# Nanobody variants against an FkbM methyltransferase domain protein

The target is a methyltransferase FkbM domain-containing protein from Micromonosporaceae, or possibly one domain of it. The site takes in a strand and a helical stretch near the N-terminus, together with hydrophobic side chains from later helices and loops.

Target sequence: MERMRLPNGYDVMQLNAGETSLMYRNIVTGRAYLQHGVTLTPGGTVFDVGANVGVASLFFHWEAASRVFAFEPAPRCYQALAANFAEHRIRGAAYPFALSDRPGRAVLTNYPQITAMTSFHADRGYDEQLTRAFLANSGFDTDDIEEMVADRHDSETLTCELRTFSEVADELDGEPIDLLKINVEKAEVEVLRGIAERHWPTIRQVVVQLHDIGGRLHELRQELTERGYRVGVAQDPLLTGTDIFELFAVRPTGGAR

Starting nanobody (VHH): EVQLVESGGGVVQPGGSLRLSCAASGFTSDFILEYWYRQAAGIERELIARIDDYGITEYVDSVKGRFTISRDNSENTMYLQMNSLRAEDTGLYYCAKHLPIGPMFTLIIWGQGTLVTVSS

Structure prediction before any mutation:
Amino acid sequence: MERMRLPNGYDVMQLNAGETSLMYRNIVTGRAYLQHGVTLTPGGTVFDVGANVGVASLFFHWEAASRVFAFEPAPRCYQALAANFAEHRIRGAAYPFALSDRPGRAVLTNYPQITAMTSFHADRGYDEQLTRAFLANSGFDTDDIEEMVADRHDSETLTCELRTFSEVADELDGEPIDLLKINVEKAEVEVLRGIAERHWPTIRQVVVQLHDIGGRLHELRQELTERGYRVGVAQDPLLTGTDIFELFAVRPTGGAR
Amino acid sequence: EVQLVESGGGVVQPGGSLRLSCAASGFTSDFILEYWYRQAAGIERELIARIDDYGITEYVDSVKGRFTISRDNSENTMYLQMNSLRAEDTGLYYCAKHLPIGPMFTLIIWGQGTLVTVSS
């Protein structure tokens, strides 16, 4: 891992300067998680699920002095995440396990050249198609796209620990959660299925990057609405024609709706 | 066609200077994060300088104060000014540029390299 100076004058430990700079541009400059009525309560508790090297955790720390609990199962990313928590004195903790629908162990597929694409549900053909769609929407022609992506999705496997949201939340004695941010590359439904019914009322806001596989978008939107959230849905214009969407769920103040 | 083309390499005496250029073509993204790397014989390619889309520059310690990365956006060209060259600066110099391939994903596009030889 390597030190990098961000545009706001802070340093970050990271593994891929391009991914980290792009995360800064989207998360910090573009405020990607604070859309569709999502706001941060000063000092509130935030779960950063799929934290990578911690750009989102840093943003929550800088923006609202949040108490951040971050989860990143890939060991190299976790080492950078933990270093950033220590250096910036982020309140909360960083964890080297994934959140899922069950405790246990599972195999994580790592793309060494594209660390942010690391997944429990890797499908090289599907993942390459998303890359091609993004490049086509960015204005590249087919021949250039095929040349640029050739042999870039080589992968390796790791074993990692799984825990549920509710196991961690129980360790926090039912502390209210201001924001649950989920960005885990096709495992997002498993994260949500790990939330026990007793914990749903403690979660004020949810932001999910969702792969709409098998109608997940409609189902999740309906479920969150039934739980009392107002739900917004957006798609990055460069992902037009893909299954990738952002969900923003906000519980009205006072709990009634 | 997406390309990076380096130029300006050559043979120079210790203490001398060279200016490397990297011309970019075919890029459609407004995201700019650009590098100079070098590779000495038998060694892995190492990062030596970077410049981001805010103009922030970073250098490894071995070149800091001697090398300067800069960019001319109107010409889509990046430069490496190398002063006070030493024998250990001999190697193949690559430019590289990150290309977004997703909301938080990038690939590195490499040039072919330009050779710098520092010899007495």

Every structure and binding outcome described here comes from computational prediction rather than measurement. Numbering is sequential along each chain and follows no antibody scheme. Target residues are labelled as such, and all others belong to the nanobody. Each design is built from and compared with the incumbent, the best design so far.

## The CDR3 tip and the CDR2 edge

The first design has phenylalanine in place of Pro103, a CDR3 residue that rests against target Phe134 and Leu239 and hydrogen-bonds through its backbone to target Asn26. Computed binding goes down sharply. No reliable complex emerges, perhaps because the aromatic ring is too large or the loop needs proline's rigidity.

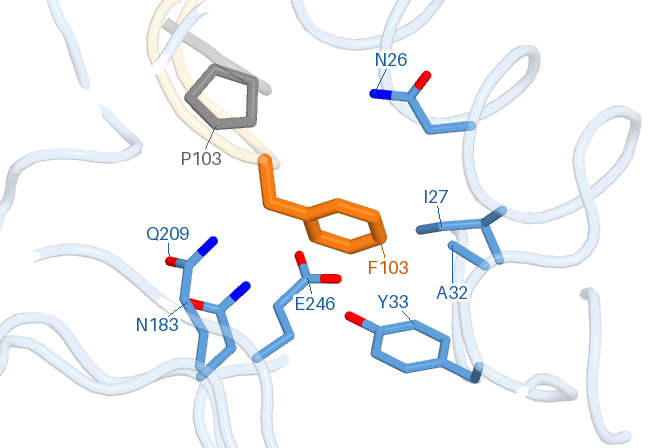
Phenylalanine (orange) in place of Pro103 (gray), with target residues in blue, including Asn26, Ile27 and Tyr33. Each close-up shows one of several predicted models, with close polar atoms joined by dashes; a bond that most other predictions lack is treated as absent in the text.

In CDR2, leucine goes in place of both Asp52 and Glu58. Asp52 only grazes target Pro7, whereas Glu58 lies along target Met4 and Arg5 and hydrogen-bonds to the latter's backbone. The design ranks far lower, and its placement on the target is uncertain. Leucine cannot make the glutamate's hydrogen bond, which is a plausible cause, though either change could be responsible.

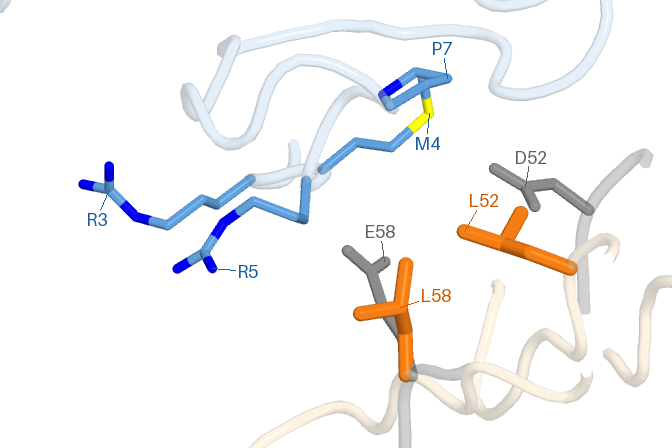
Leucines in place of Asp52 and Glu58, with target Arg3, Met4, Arg5 and Pro7.

Glycine in place of Pro103 strips away the ring that meets target Phe134 and Leu239. This is predicted to be very harmful, leaving no dependable binding geometry. Since both a large and a minimal residue fare badly, crowding alone is an unlikely explanation. Proline probably supplies both a close fit and a backbone shape suited to the bond with target Asn26.

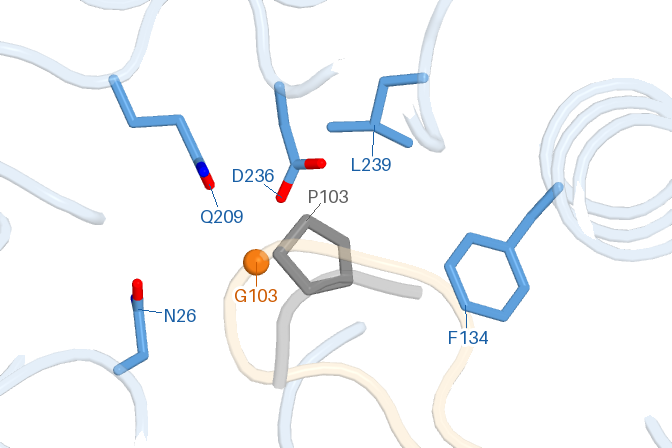
Glycine in place of Pro103, with target Asn26, Phe134 and Leu239.

Another design combines leucine in place of that same Pro103 with asparagine in place of Phe105, which covers target Ile114, Ala116 and Met117. Computed binding falls steeply, and the model cannot settle on a complex. The loss of proline could account for this, as in the single changes, so the result says little about position 105.

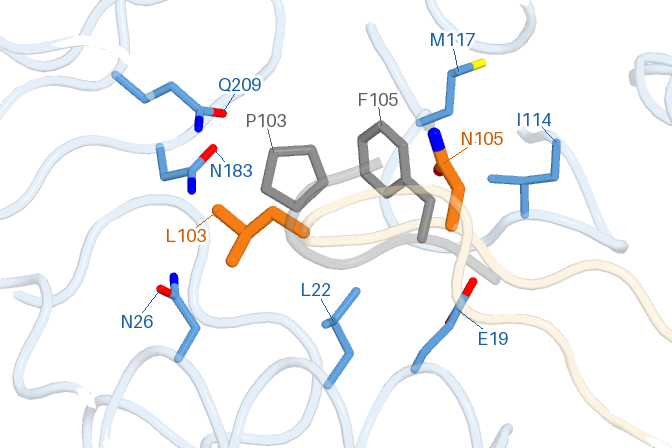
Leucine in place of Pro103 and asparagine in place of Phe105, with target Asn26, Ile114 and Met117.

Tryptophan next goes in place of both Leu33 in CDR1 and Tyr54 in CDR2. Leu33 touches target Ala17, while Tyr54 leans on target Pro7 and hydrogen-bonds to target Thr29. The pair is predicted to be strongly deleterious. There is no trustworthy structure to inspect, but added bulk beside the target helix and loss of the tyrosine hydroxyl are both possible causes.

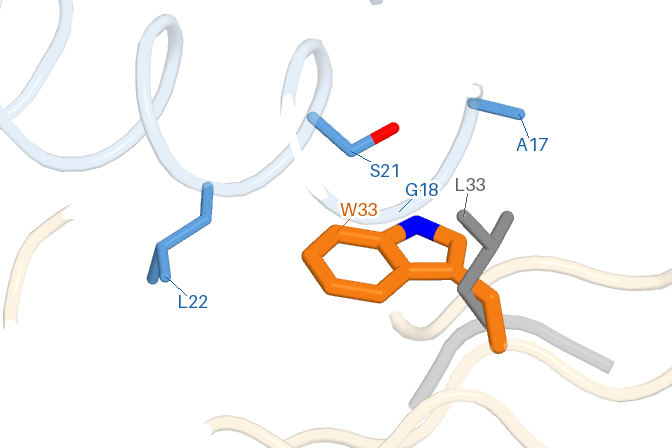
Tryptophan in place of Leu33, with target Ala17, Gly18, Ser21 and Leu22.

## The hydrophobic face of CDR3

Isoleucine in place of Met104 comes with phenylalanine in place of Leu107. The methionine contacts target Met23, and the leucine sits against target Ile114 and Arg152. This design ranks far below the incumbent and yields no convincing complex. Both changes preserve hydrophobicity, which suggests that shape matters at one or both positions.

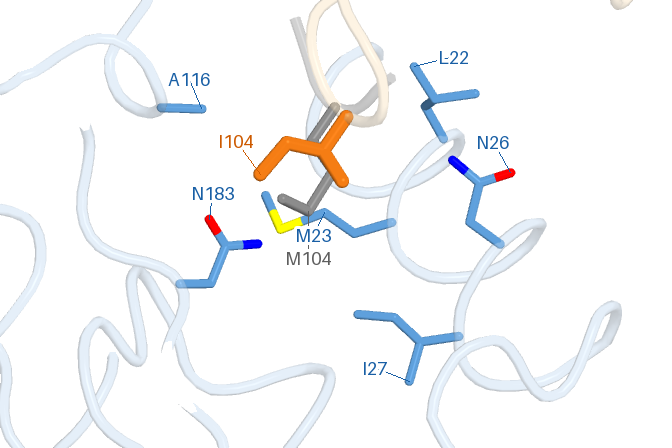
Isoleucine in place of Met104, with target Leu22, Met23, Asn26 and Ile27.

Alanine in place of Gly102 adds a methyl group where the loop just brushes target Leu22 and Phe134. Computed binding goes down by a wide margin, and the nanobody's position becomes uncertain. The turn before Pro103 may need backbone angles that favor glycine, or may lack room for a side chain.

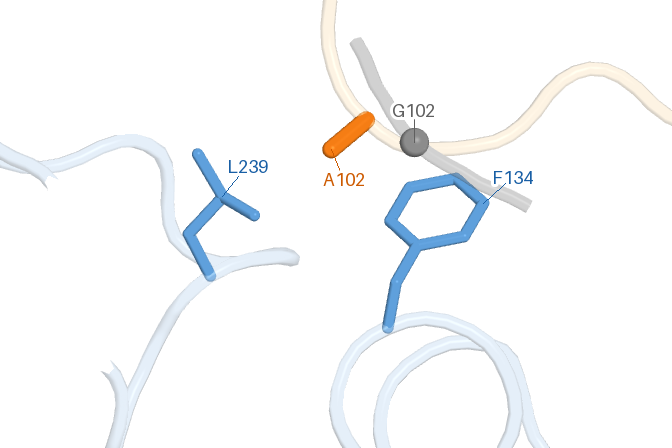
Alanine in place of Gly102, with target Phe134 and Leu239.

The next design has isoleucine in place of Leu99 and phenylalanine in place of Met104. Leu99 nestles among target Leu135, Phe140 and Met148, and Met104 meets target Met23. The design ranks higher and replaces the start as the incumbent. Ile99 keeps target Phe140 and Met148, while Phe104 reaches target Ile27 as well as Met23. The ring may fill this hydrophobic recess better, although its effect is not isolated. In CDR1, Ile32 takes over from Phe31 against target Ser21 and Leu22, and Thr28 loses a hydrogen bond to the backbone of target Ser138.

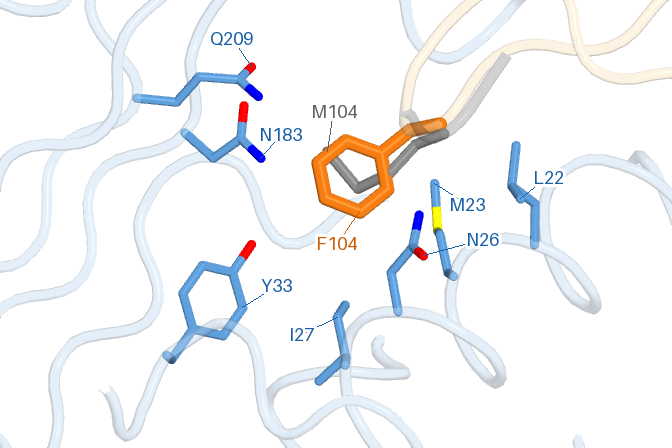
Phenylalanine in place of Met104, with target Met23, Asn26, Ile27 and Tyr33.

## Around the target's N-terminal helix

Glutamine in place of Asp53 is paired with leucine in place of Thr106. In the incumbent, Asp53 forms a salt bridge with target Arg25, and Thr106 lies against target Gly18 and Leu22. The combination is predicted to be very harmful, with no credible bound arrangement. Glutamine lacks the charge for the salt bridge, and leucine may be too large so close to the helix.

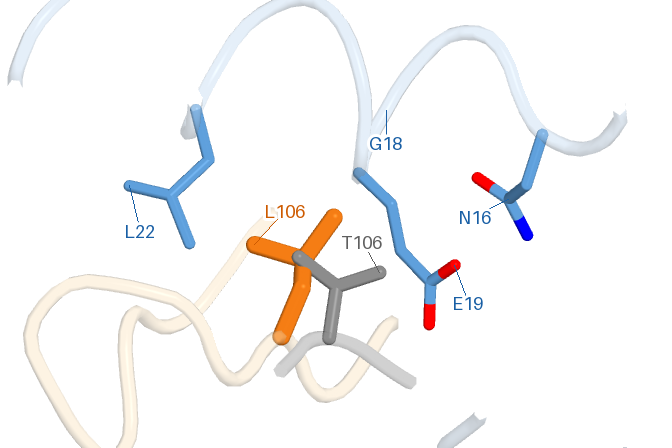
Leucine in place of Thr106, with target Asn16, Gly18, Glu19 and Leu22.

Aspartate in place of Leu33 accompanies valine in place of Ile56. Leu33 now touches target Ala17 and Ser21, and Ile56 touches target Pro7. Computed binding goes up, and both changes are carried forward. Val56 retains the proline contact, while Asp33 only skims the helix. Phe31 returns to the helix instead of Ile32, and the Thr28 hydrogen bond reappears. These contacts do not clearly explain the gain.

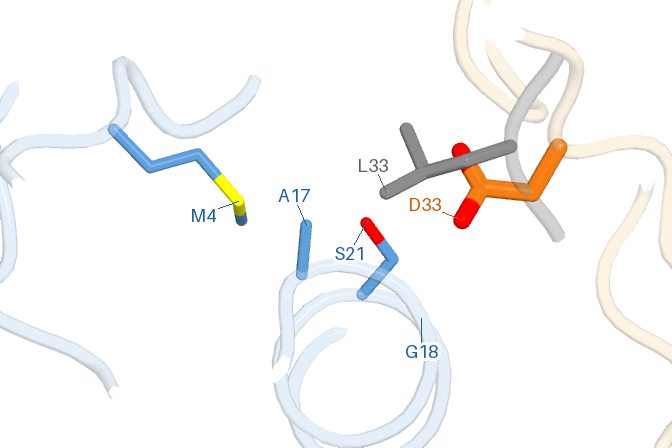
Aspartate in place of Leu33, with target Met4, Ala17, Gly18 and Ser21.

## The CDR3 flanks and neighboring loops

One design puts alanine in place of Phe105 and lysine in place of Ile108. Phe105 contacts target Ile114, Ala116, Met117 and Glu185, and the backbone of Ile108 hydrogen-bonds to target Arg152. Together the changes are predicted to be beneficial, making this the incumbent. Ala105 has only glancing contacts, and Lys108 keeps the backbone bond. The ring thus appears dispensable here. Its removal may ease the loop's fit, or lysine may suit position 108 better.

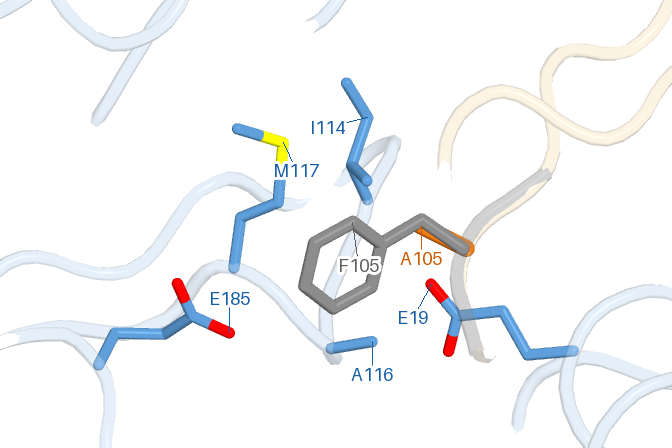
Alanine in place of Phe105, with target Ile114, Ala116, Met117 and Glu185.

Tryptophan in place of Ile101 enlarges a side chain seated among target Ile114, Thr131 and Leu135. The design ranks much lower. Trp101 keeps those partners and extends to target Met148, Val149, Arg152 and His153, while the CDR1 contacts rearrange. Accommodating the indole may displace the loops, so touching more of the target need not mean a better fit.

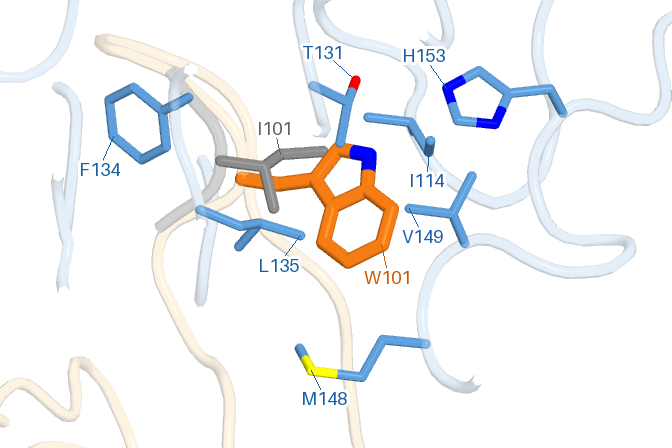
Tryptophan in place of Ile101, with target Ile114, Thr131, Leu135 and Met148.

Glutamate in place of Asp30 is tested with alanine in place of Asp52. Asp30 makes a salt bridge to target Arg25, and Asp52 lightly touches target Pro7 and Ser21. A large drop in computed binding follows. Glu30 scarcely meets the arginine, Ala52 remains marginal, and CDR1 shifts. The longer acid may be poorly placed for the salt bridge. Alternatively, Asp52 may support the shape of CDR2, since both designs that replace it rank far lower.

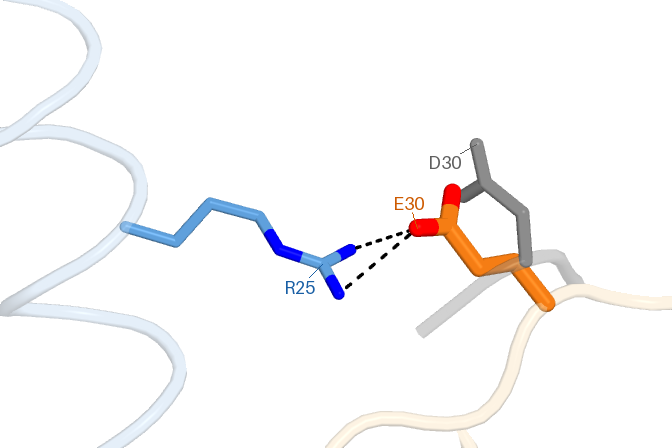
Glutamate in place of Asp30, with target Arg25.

Valine goes in place of Gly26, which lies at the fringe of target Phe140, and aspartate in place of Glu58, the partner of target Met4 and Arg5. The result ranks lower. Val26 gains a firmer contact with target Phe140, but Asp58 loses the hydrogen bond and nearly all contact with the strand. The shorter acid probably cannot span the gap, though CDR1 also shifts and may contribute.

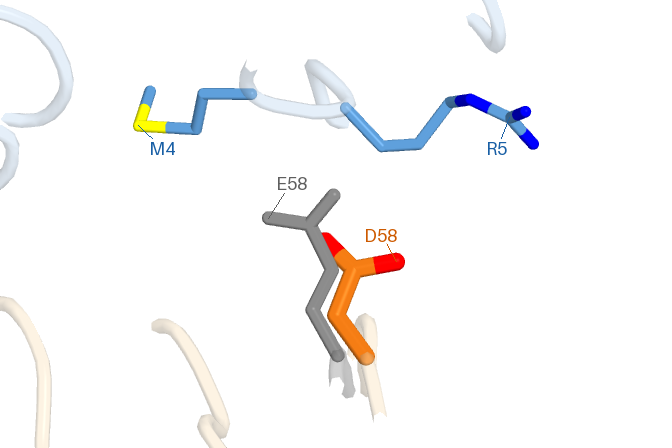
Aspartate in place of Glu58, with target Met4 and Arg5.

Aspartate in place of His98 alters a residue at the base of CDR3 that rests on target Gly18. This single change is predicted to be helpful and joins the incumbent. Asp98 keeps the contact and adds a hydrogen bond to that glycine's backbone. The glycine lies in the first turn of a helix, where free backbone NH groups and the helix dipole favor a carboxylate, a likely reason for the gain. Nearby, Asp33 gains a hydrogen bond to target Ser21, and Ile32 again displaces Phe31.

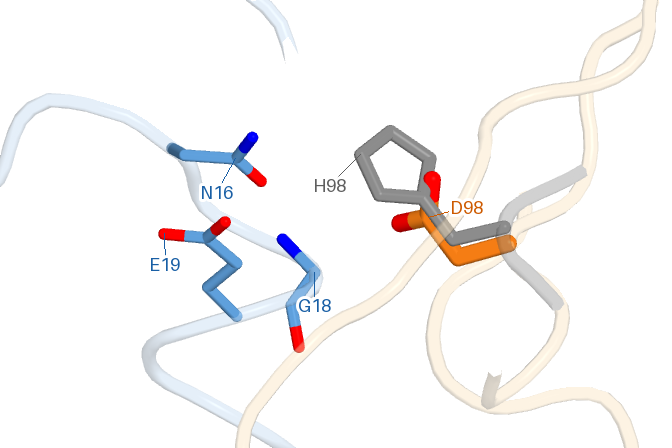
Aspartate in place of His98, with target Asn16, Gly18 and Glu19.

In CDR1, threonine in place of Phe27 is combined with histidine in place of Tyr35. Phe27 lies against target Phe140, while Tyr35 touches target Ala17 and hydrogen-bonds to the backbone of target Gly18. Computed binding goes down. Thr27 still meets its partner, but His35 loses the hydrogen bond, and Arg50 loses one to the backbone of target Arg5. Histidine's shorter reach is a plausible cause, although the two changes cannot be separated.

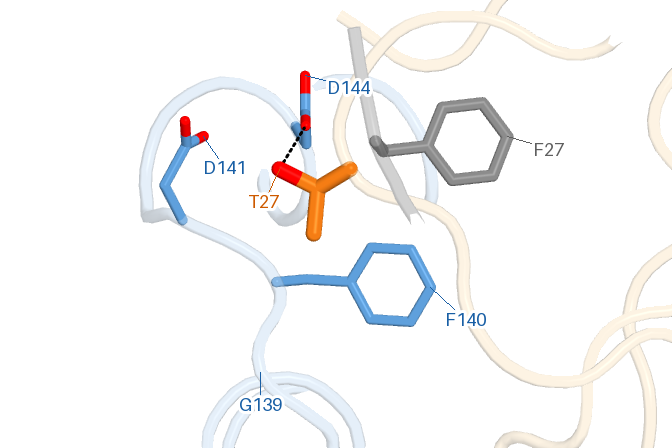
Threonine in place of Phe27, with target Gly139, Phe140, Asp141 and Asp144.

Proline in place of Glu58 comes with aspartate in place of Leu107. Glu58 holds the target strand at Met4 and Arg5, and Leu107 now rests on target Met148 and Arg152. The changes are predicted to be strongly deleterious. Pro58 makes no lasting contact. Asp107 forms a salt bridge with target Arg152, but both it and Val2 lose target Met148. The new charge pair apparently cannot offset the lost strand bond and hydrophobic packing.

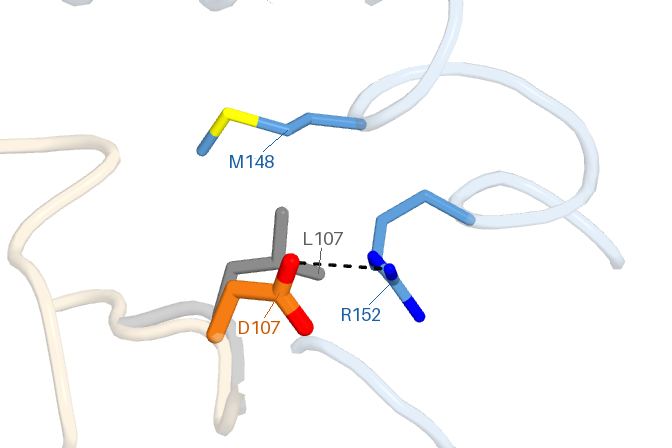
Aspartate in place of Leu107, with target Met148 and Arg152.

## The whole interface

The best design overall is the one that introduces Asp98. It also carries Asp33, Val56, Ile99, Phe104, Ala105 and Lys108, ranks far higher than the start, and has a confidently predicted interface.

Final sequence: EVQLVESGGGVVQPGGSLRLSCAASGFTSDFIDEYWYRQAAGIERELIARIDDYGVTEYVDSVKGRFTISRDNSENTMYLQMNSLRAEDTGLYYCAKDIPIGPFATLKIWGQGTLVTVSS

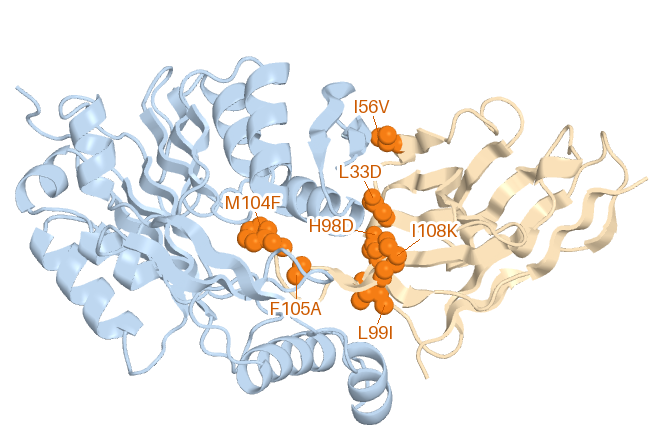
The final complex, with the target in pale blue, the nanobody in pale orange and side chains that differ from the start as orange spheres.

The predictions favor a CDR3 that keeps Gly102 and Pro103 and surrounds them with well-fitted hydrophobic residues. Ile99 and Leu107 cover target Met148, Ile101 sits by target Ile114 and Leu135, and Phe104 meets target Met23 and Ile27. Alanine suffices at 105, at least alongside Lys108.

Along the target's N-terminal helix and strand, the predictions favor polar groups with suitable reach. Aspartate at 98, facing target Gly18, is the only gain traced to a single change. Paired changes give more tentative support to Tyr35 and a compact Thr106 at the same helix end, aspartates near target Arg25, Tyr54 by target Thr29, and Glu58 at the backbone of target Arg5.

The predictions argue against altering the glycine-proline turn, putting tryptophan's bulk at 101, shortening side chains that reach the target backbone, or trading hydrophobic packing for a salt bridge at 107. The exchange between Phe31 and Ile32 on the helix appears in both higher- and lower-ranking designs, so it is a poor guide to predicted binding.